The surface that this minibinder covered on its target, an AraC effector-binding domain-containing protein from Methanothermobacter, consisted of one face of a helix, two loops and a little of the neighbouring strands. It mixed hydrophobic side chains with charged ones.

Target sequence: MIVMIGKRTLDDEKLAVITFTGPFSKTLEVLEEVSDFVSSNDKLEADGDPTVIFYTAPLKDEGRYDVGIPVKGESEGDGKVRIVTIPGHTVIFTEYSEAREEAYRKLIKYVEENRLDVIGAPREILHGDVREIQFPVVL

Starting binder, 82 residues: MEILERKRIEIPDEDGELDVVLEITLYKDEDGKKKIMMAVPIKNKDGSIFRVRRIYDVEDGVTESELIKEANFWKDFIKSLQ

Predicted starting complex, target first:
């Protein structure tokens, strides 16, 4: 099987995020709220593709998750939108457009075969029609 | 690292498909600061192991109940891929 699992080390990243509990199908509606906050805030500028961080198994239909936008600038949140910094770390990643479950299975298999330690929640980066799944790891 | 206390908690799996353990280690790092290490080895029937390891400052106030919930999250996640 030839599915490319990538590895990269990420720098510190500042995100504007909303934590939501509910259907994962609401991601784009929650993202719109974050986007409205960022675009209406003179002190912030979007600095990358939206990010979803899962605190409930991502293959479920609902649960707790963060929806965020990377930002530049210095601003406080507003009680609903929080400004957080994620310290730099290493991820393994792969992309998917339709075969989401298969992409997760391949990453899990890679973790097991290579004896990696997973050190944080899985996340998905929304690159338009393609999503990038990331697992924070220690190589 | 100076280990101060270690606790092992079995995380039940109703189907018996996964062997899941939560290990909680209270320790002092090289600077003398107290830390909590959560380790969750999840063993499949075929012997393969998925491992989670997270470190918290004691000041974060993480509780045993919260660590059990996180271990169950990882159990549920791995089960969802069975």
């Amino acid at each position: 099987m030839i599915v490319m699992i990538g590895k990269r080390t990420l720098d510190d990243e500042k995100l504007a995020v909303i934590t939501f509990t509910g259907p994962f199908s609401k991601t784009l509606e929650v993202l719109e709220e974050v986007s409205d906050f960022v675009s209406s805030n003179d002190k912030l500028e979007a600095d990358g593709d939206p990010t979803v961080i899962f605190y409930t198994a991502p293959l479920k239909d609902e649960g707790r998750y963060d929806v965020g936008i990377p930002v530049k600038g210095e601003s406080e949140g507003d009680g609903k939108v929080r400004i957080v910094t994620i310290p730099g770390h290493t991820v393994i990643f792969t992309e998917y457009s339709e075969a989401r479950e298969e992409a997760y299975r391949k990453l899990i298999k890679y973790v097991e075969e290579n004896r990696l330690d997973v050190i944080g929640a899985p996340r998905e980066i929304l690159h338009g029609d393609v999503r990038e799944i990331q697992f924070p790891v220690v190589l | 690292m100076e280990i101060l206390e270690r606790k092992r908690i079995e995380i039940p799996d109703e189907d018996g498909e996964l062997d899941v353990v939560l290990e909680i280690t209270l320790y002092k790092d090289e600077d003398g600061k107290k830390k909590i290490m959560m380790a969750v080895p999840i063993k499949n029937k075929d012997g393969s192991i998925f491992r989670v390891r997270r470190i918290y400052d004691v000041e974060d106030g993480v509780t045993e109940s919260e660590l059990i919930k996180e271990a169950n999250f990882w159990k549920d996640f791995i089960k969802s891929l069975q």

All structures and outcomes here were computed, and none was measured at the bench.

In the starting model, the binder's fourth strand ran along the target loop from Arg115 to Ile119, with backbone hydrogen bonds to Val118. The binder's helix laid Phe73, Trp74, Phe77, Ile78 and Leu81 on the adjoining surface. Each step was compared with the reference, meaning the best design up to that point.

The first step paired Asn44Lys with Arg51Leu. Asn44, on the binder's third strand, had hydrogen-bonded to target Glu112. Arg51, on the fourth, had hydrogen-bonded to the target backbone at Arg115 and Val118 and formed a salt bridge with Asp117. Predicted affinity decreased sharply. Lys44 made a salt bridge with Glu112, but Leu51 only grazed the target loop, and binder Val52 and Arg54 lost their packing. A loosened strand was a plausible cause, although neither mutation was tested alone.

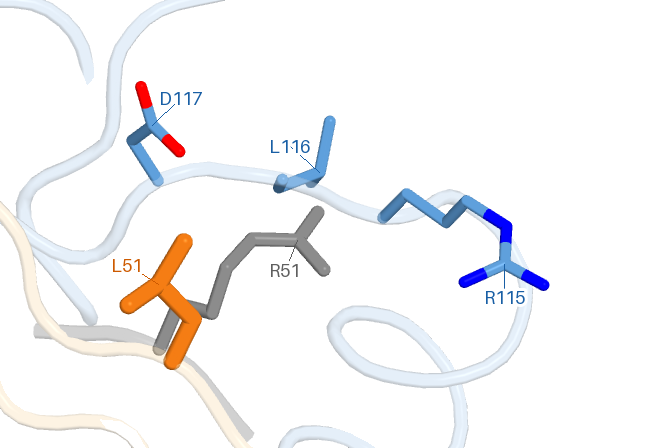
Arg51Leu beside target Arg115, Leu116 and Asp117, with the old side chain gray, the new one orange and target residues blue. Here and below, any dashes link polar atoms that lie close in one sampled model; the text follows the consensus of the predictions, so the two can differ.

Next, Phe77Leu changed a helix residue that had rested against target Ala57, Pro58, Tyr104, Ile108 and Phe135. Predicted affinity increased, and the variant became the reference. Leu77 contacted target Pro58, Leu59, Tyr104 and Ile108. Binder Phe73 now reached target Phe54 and Pro58, and binder Trp74 reached Phe135, though Leu81 lost target Ile108. The smaller side chain may have let the neighbouring aromatic rings settle closer.

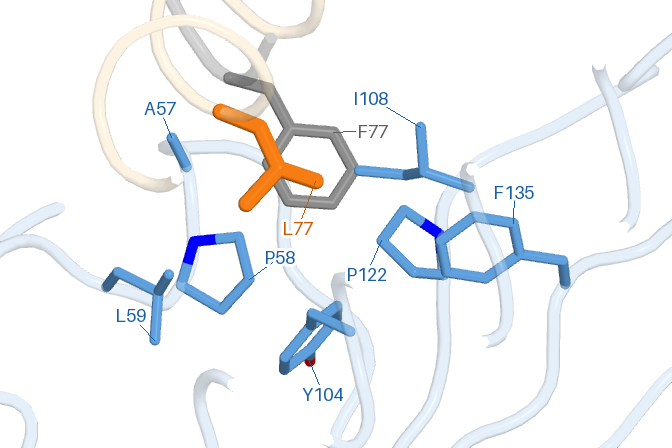
Phe77Leu among target Pro58, Leu59, Tyr104, Ile108 and Phe135.

Leu81Tyr altered the end of the binder helix, where leucine had touched target Leu59, Glu101, Tyr104 and Arg105. The mutation was expected to reduce affinity and was dropped. Tyrosine gained target Ile108 but lost Leu59 and Arg105, including a backbone hydrogen bond to the latter. Binder Phe73, Trp74 and Leu77 also lost packing, suggesting that the bulky ring disturbed the seating of the helix.

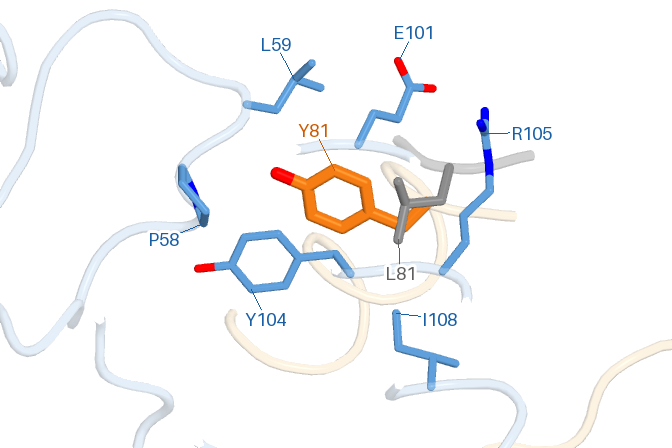
Leu81Tyr with target Leu59, Glu101, Tyr104, Arg105 and Ile108.

Ser48Asn and Ser80Asp came together. Ser48, on the fourth strand, had only brushed target Glu112, while Ser80, on the helix, had lain against target Leu59. Predicted affinity rose, and both mutations entered the reference. Asn48 packed against Glu112, and Asp80 kept Leu59 while forming a salt bridge with target Lys60. In exchange, binder Asn44 lost its hydrogen bond to Glu112, and binder Asp76 lost its own bridge to Lys60. The longer polar side chains may have fitted the rim better, but their contributions could not be separated.

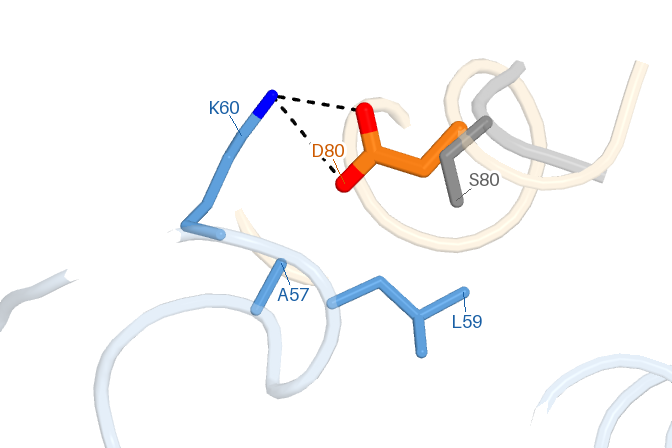
Ser80Asp near target Ala57, Leu59 and Lys60.

Lys33Asn, on the third strand, and Glu66Asp, on the helix, replaced binder residues with no lasting target contact. Predicted affinity was essentially unchanged, so the reference stood. The new residues also stayed clear of the target, which probably explained the result.

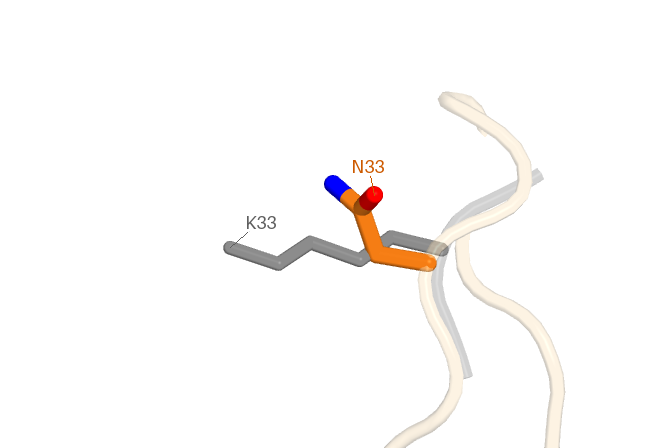
Lys33Asn, with no target residue close enough to draw.

The following step combined Leu77Ile and Leu81Asp. Between them, these helix leucines had covered target Pro58, Leu59, Glu101, Tyr104, Arg105 and Ile108. The pair was expected to reduce affinity greatly. The binder could no longer be placed reliably, so no new contacts could be read. Burying a carboxylate is generally costly, and isoleucine suits helices less well than leucine, so either mutation could have contributed.

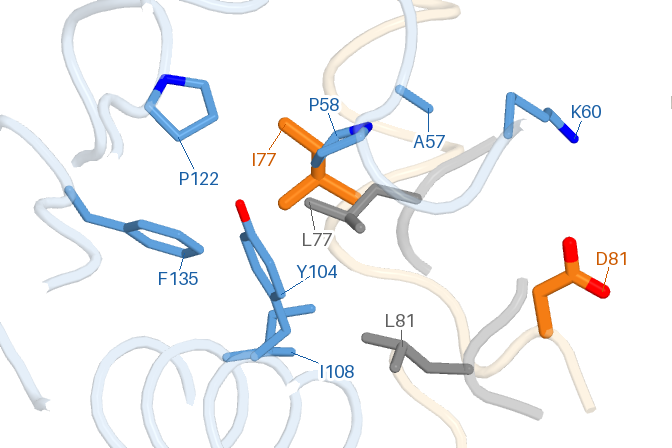
Leu77Ile and Leu81Asp laid onto the earlier design's pose, near target Pro58, Lys60, Tyr104 and Ile108.

Asp80Trp replaced the binder aspartate that had touched target Leu59 and paired with Lys60. A large decrease in predicted affinity followed. Tryptophan contacted target Leu59 and Glu101 but gave up Lys60. Farther away, binder Asn48 and Phe50 lost target Glu112, and Phe50 also lost Phe135. These distant losses suggested that accommodating the indole ring shifted the binder.

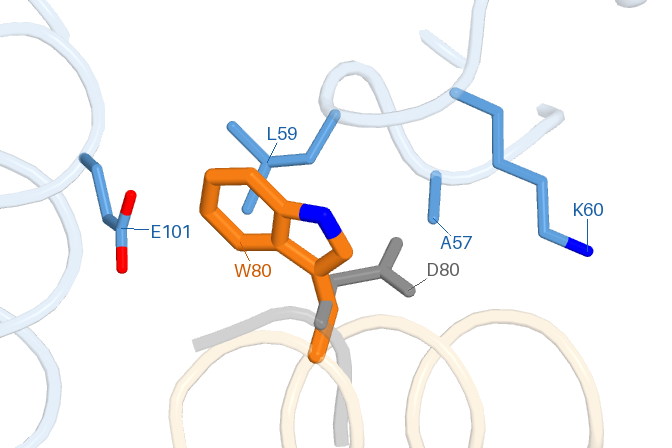
Asp80Trp with target Leu59, Lys60 and Glu101.

On the fourth strand, Asn48Glu and Val52Phe changed residues that had leaned on target Glu112 and Val118, respectively. Predicted affinity decreased. Phe52 spread across target Val118, Ile119 and Gly120, but Glu48 held no steady contact. Binder Phe50 lost target Glu112 and Phe135, and binder Arg51 lost its salt bridge to Asp117. Repulsion between the glutamates, crowding by the new ring, or both may have outweighed the added packing.

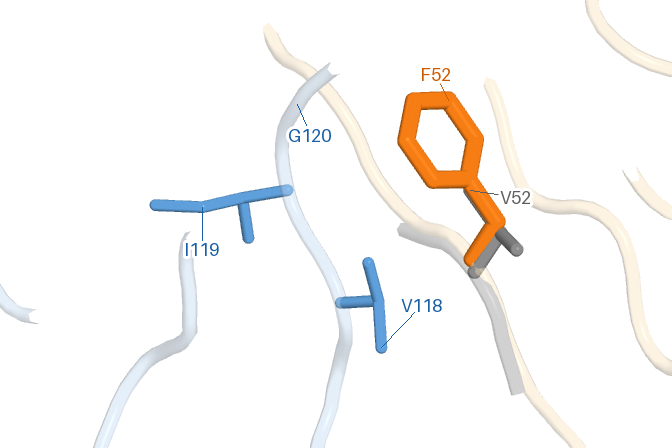
Val52Phe beside target Val118, Ile119 and Gly120.

Leu81Tyr was then tried in the reference that carried Asn48 and Asp80, where leucine still met target Leu59, Glu101, Tyr104 and Arg105. Predicted affinity fell steeply. Tyrosine retained Leu59 and the hydrogen bond this time, but again traded packing against Arg105 for Ile108. Binder Leu77 lost target Tyr104, and Asp80 lost packing against target Lys60. In both backgrounds, the ring seemed to fit at its neighbours' expense.

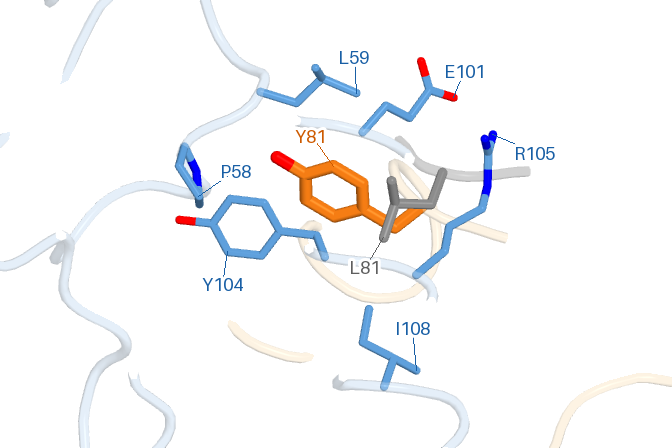
Leu81Tyr amid target Leu59, Glu101, Tyr104, Arg105 and Ile108.

Phe73Tyr was combined with Leu81Met. Binder Phe73 had nestled against target Phe54 through Pro58 and Pro122, while Leu81 had spanned target Leu59 and the target helix. Computed affinity dropped substantially, and the model gave no trustworthy arrangement of the complex. A poorly accommodated hydroxyl or the loss of leucine's shape might have been responsible, but no contacts were available to decide.

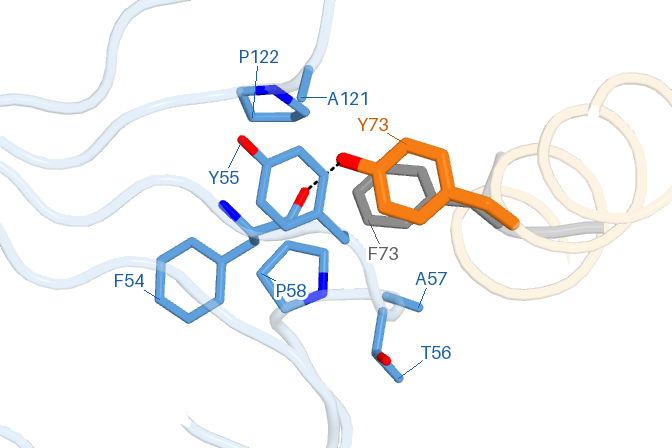
Phe73Tyr with target Phe54 through Pro58, Ala121 and Pro122.

Lys45Gln changed a binder loop residue that had no stable contact with the target. Predicted affinity held level, and the mutation was not kept. Glutamine found no partner either, so the charge there appeared unimportant.

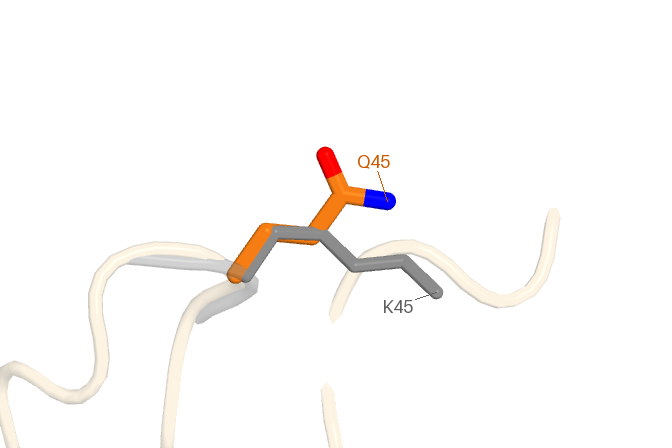
Lys45Gln, with no target residue within drawing range.

Pro41Ala and Phe73Met followed. Pro41, on the third strand, had made no steady target contact, whereas Phe73 had covered target Phe54 through Pro58 and Pro122. Together they were expected to enhance affinity, and both were carried into the reference. Ala41 remained off the interface. Met73 kept target Tyr55, Thr56, Ala57 and Pro122, and binder Trp74 gained target Ala121. Flexible methionine may have fitted better despite its smaller footprint, or removing proline may have regularized the strand.

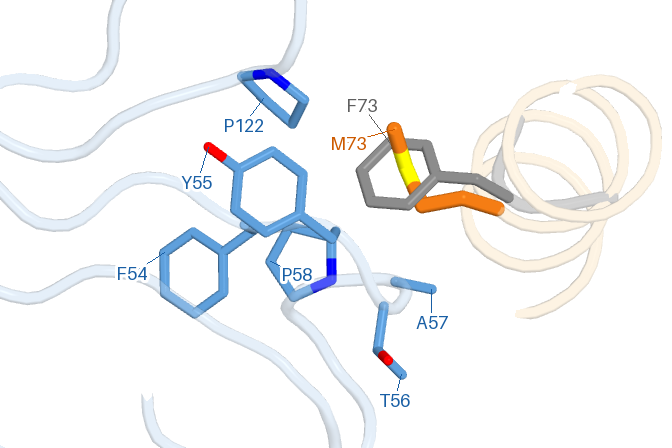
Phe73Met against target Phe54 through Pro58 and Pro122.

Arg8Glu, on the binder's first strand, and Val58Tyr, in one of its loops, altered positions without persistent target contacts. There was no appreciable change in predicted affinity, and neither was retained. Both new side chains also lacked target partners, the likely reason that such different chemistry mattered so little.

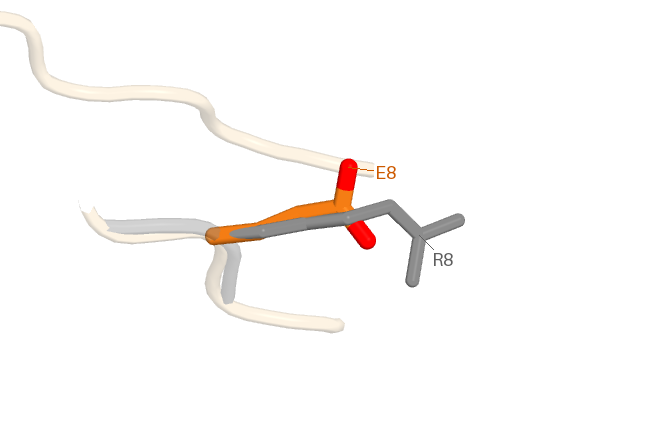
Arg8Glu, with no target residue near enough to show.

Asn48Arg and Arg51Met returned to the fourth strand, where Asn48 had touched target Glu112 and Arg51 now held only its backbone hydrogen bond to target Val118. Predicted affinity stayed about the same, leaving the reference in place. Arg48 added a salt bridge with Glu112, and Met51 preserved the backbone bond. Since Leu51 had lost that bond earlier, backbone pairing may have mattered more here than the arginine itself.

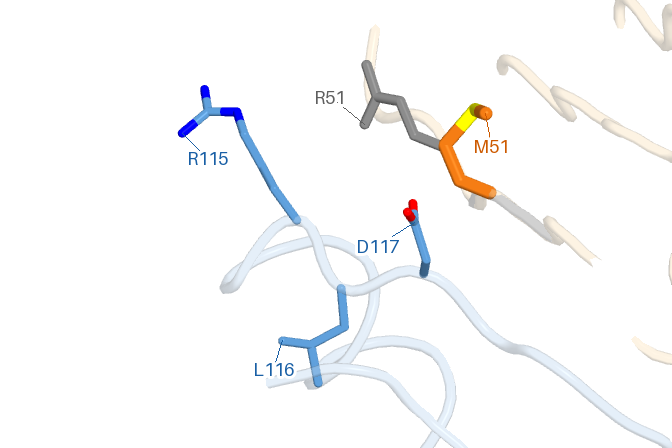
Arg51Met alongside target Arg115, Leu116 and Asp117.

Asp80Asn removed the charge from the binder residue that had contacted target Leu59 and bridged to Lys60. The predicted effect on affinity was negligible, and aspartate stayed. Asn80 kept Leu59, while binder Asp76 resumed its salt bridge with Lys60, probably compensating.

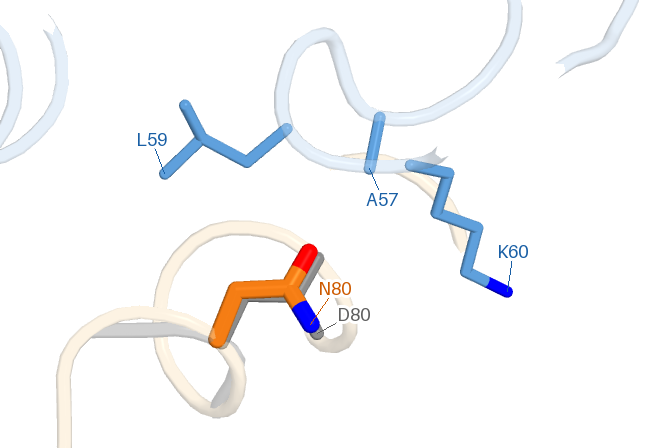
Asp80Asn near target Ala57, Leu59 and Lys60.

Asp80Ala trimmed that same partner of target Leu59 and Lys60 to a methyl group. Modelled affinity was again comparable, and the reference was kept. Alanine still touched Leu59, and binder Asp76 again took over Lys60, suggesting that position 80 needed no charge of its own.

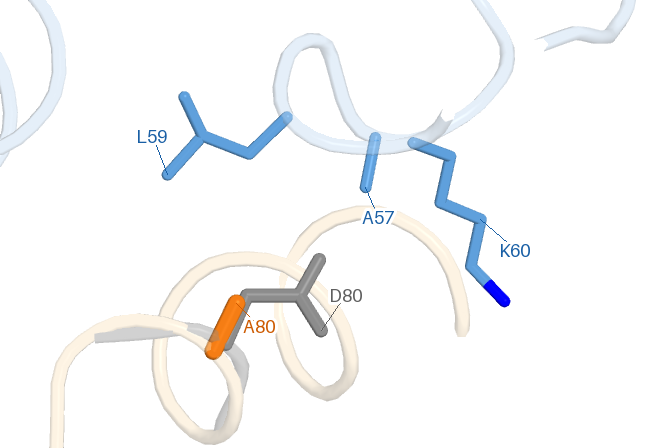
Asp80Ala next to target Ala57, Leu59 and Lys60.

The best design overall carried Pro41Ala, Ser48Asn, Phe73Met, Phe77Leu and Ser80Asp. Its predicted affinity was far higher than that of the starting binder, and its interface was modelled with confidence.

Final sequence: MEILERKRIEIPDEDGELDVVLEITLYKDEDGKKKIMMAVAIKNKDGNIFRVRRIYDVEDGVTESELIKEANMWKDLIKDLQ

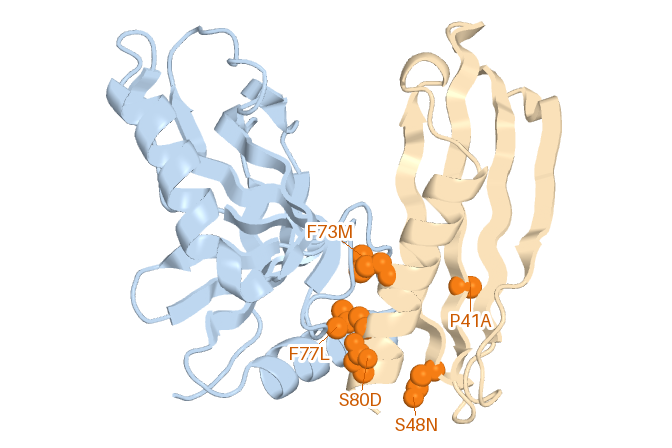
The final complex, with the target pale blue, the binder pale orange and side chains that differ from the start as orange spheres.

Against this target, the predictions favored a binder strand paired through the backbone of positions 51 and 53 with target Val118. Binder Phe50 and Val52 supplied hydrophobic packing, and Arg53 formed a salt bridge with target Asp117. On the binder helix, they favored aliphatic side chains around Trp74 and Ile78: leucine at 77 and 81, and methionine at 73, the last tested only alongside Ala41. At the rim, they favored asparagine at binder position 48, with arginine tolerated, and a compact residue at 80, with an acid at 76 or 80 to meet target Lys60. They disfavored bulky aromatics at 80 and 81, and combinations that put an acid at 48 or 81 or loosened the strand from the target loop.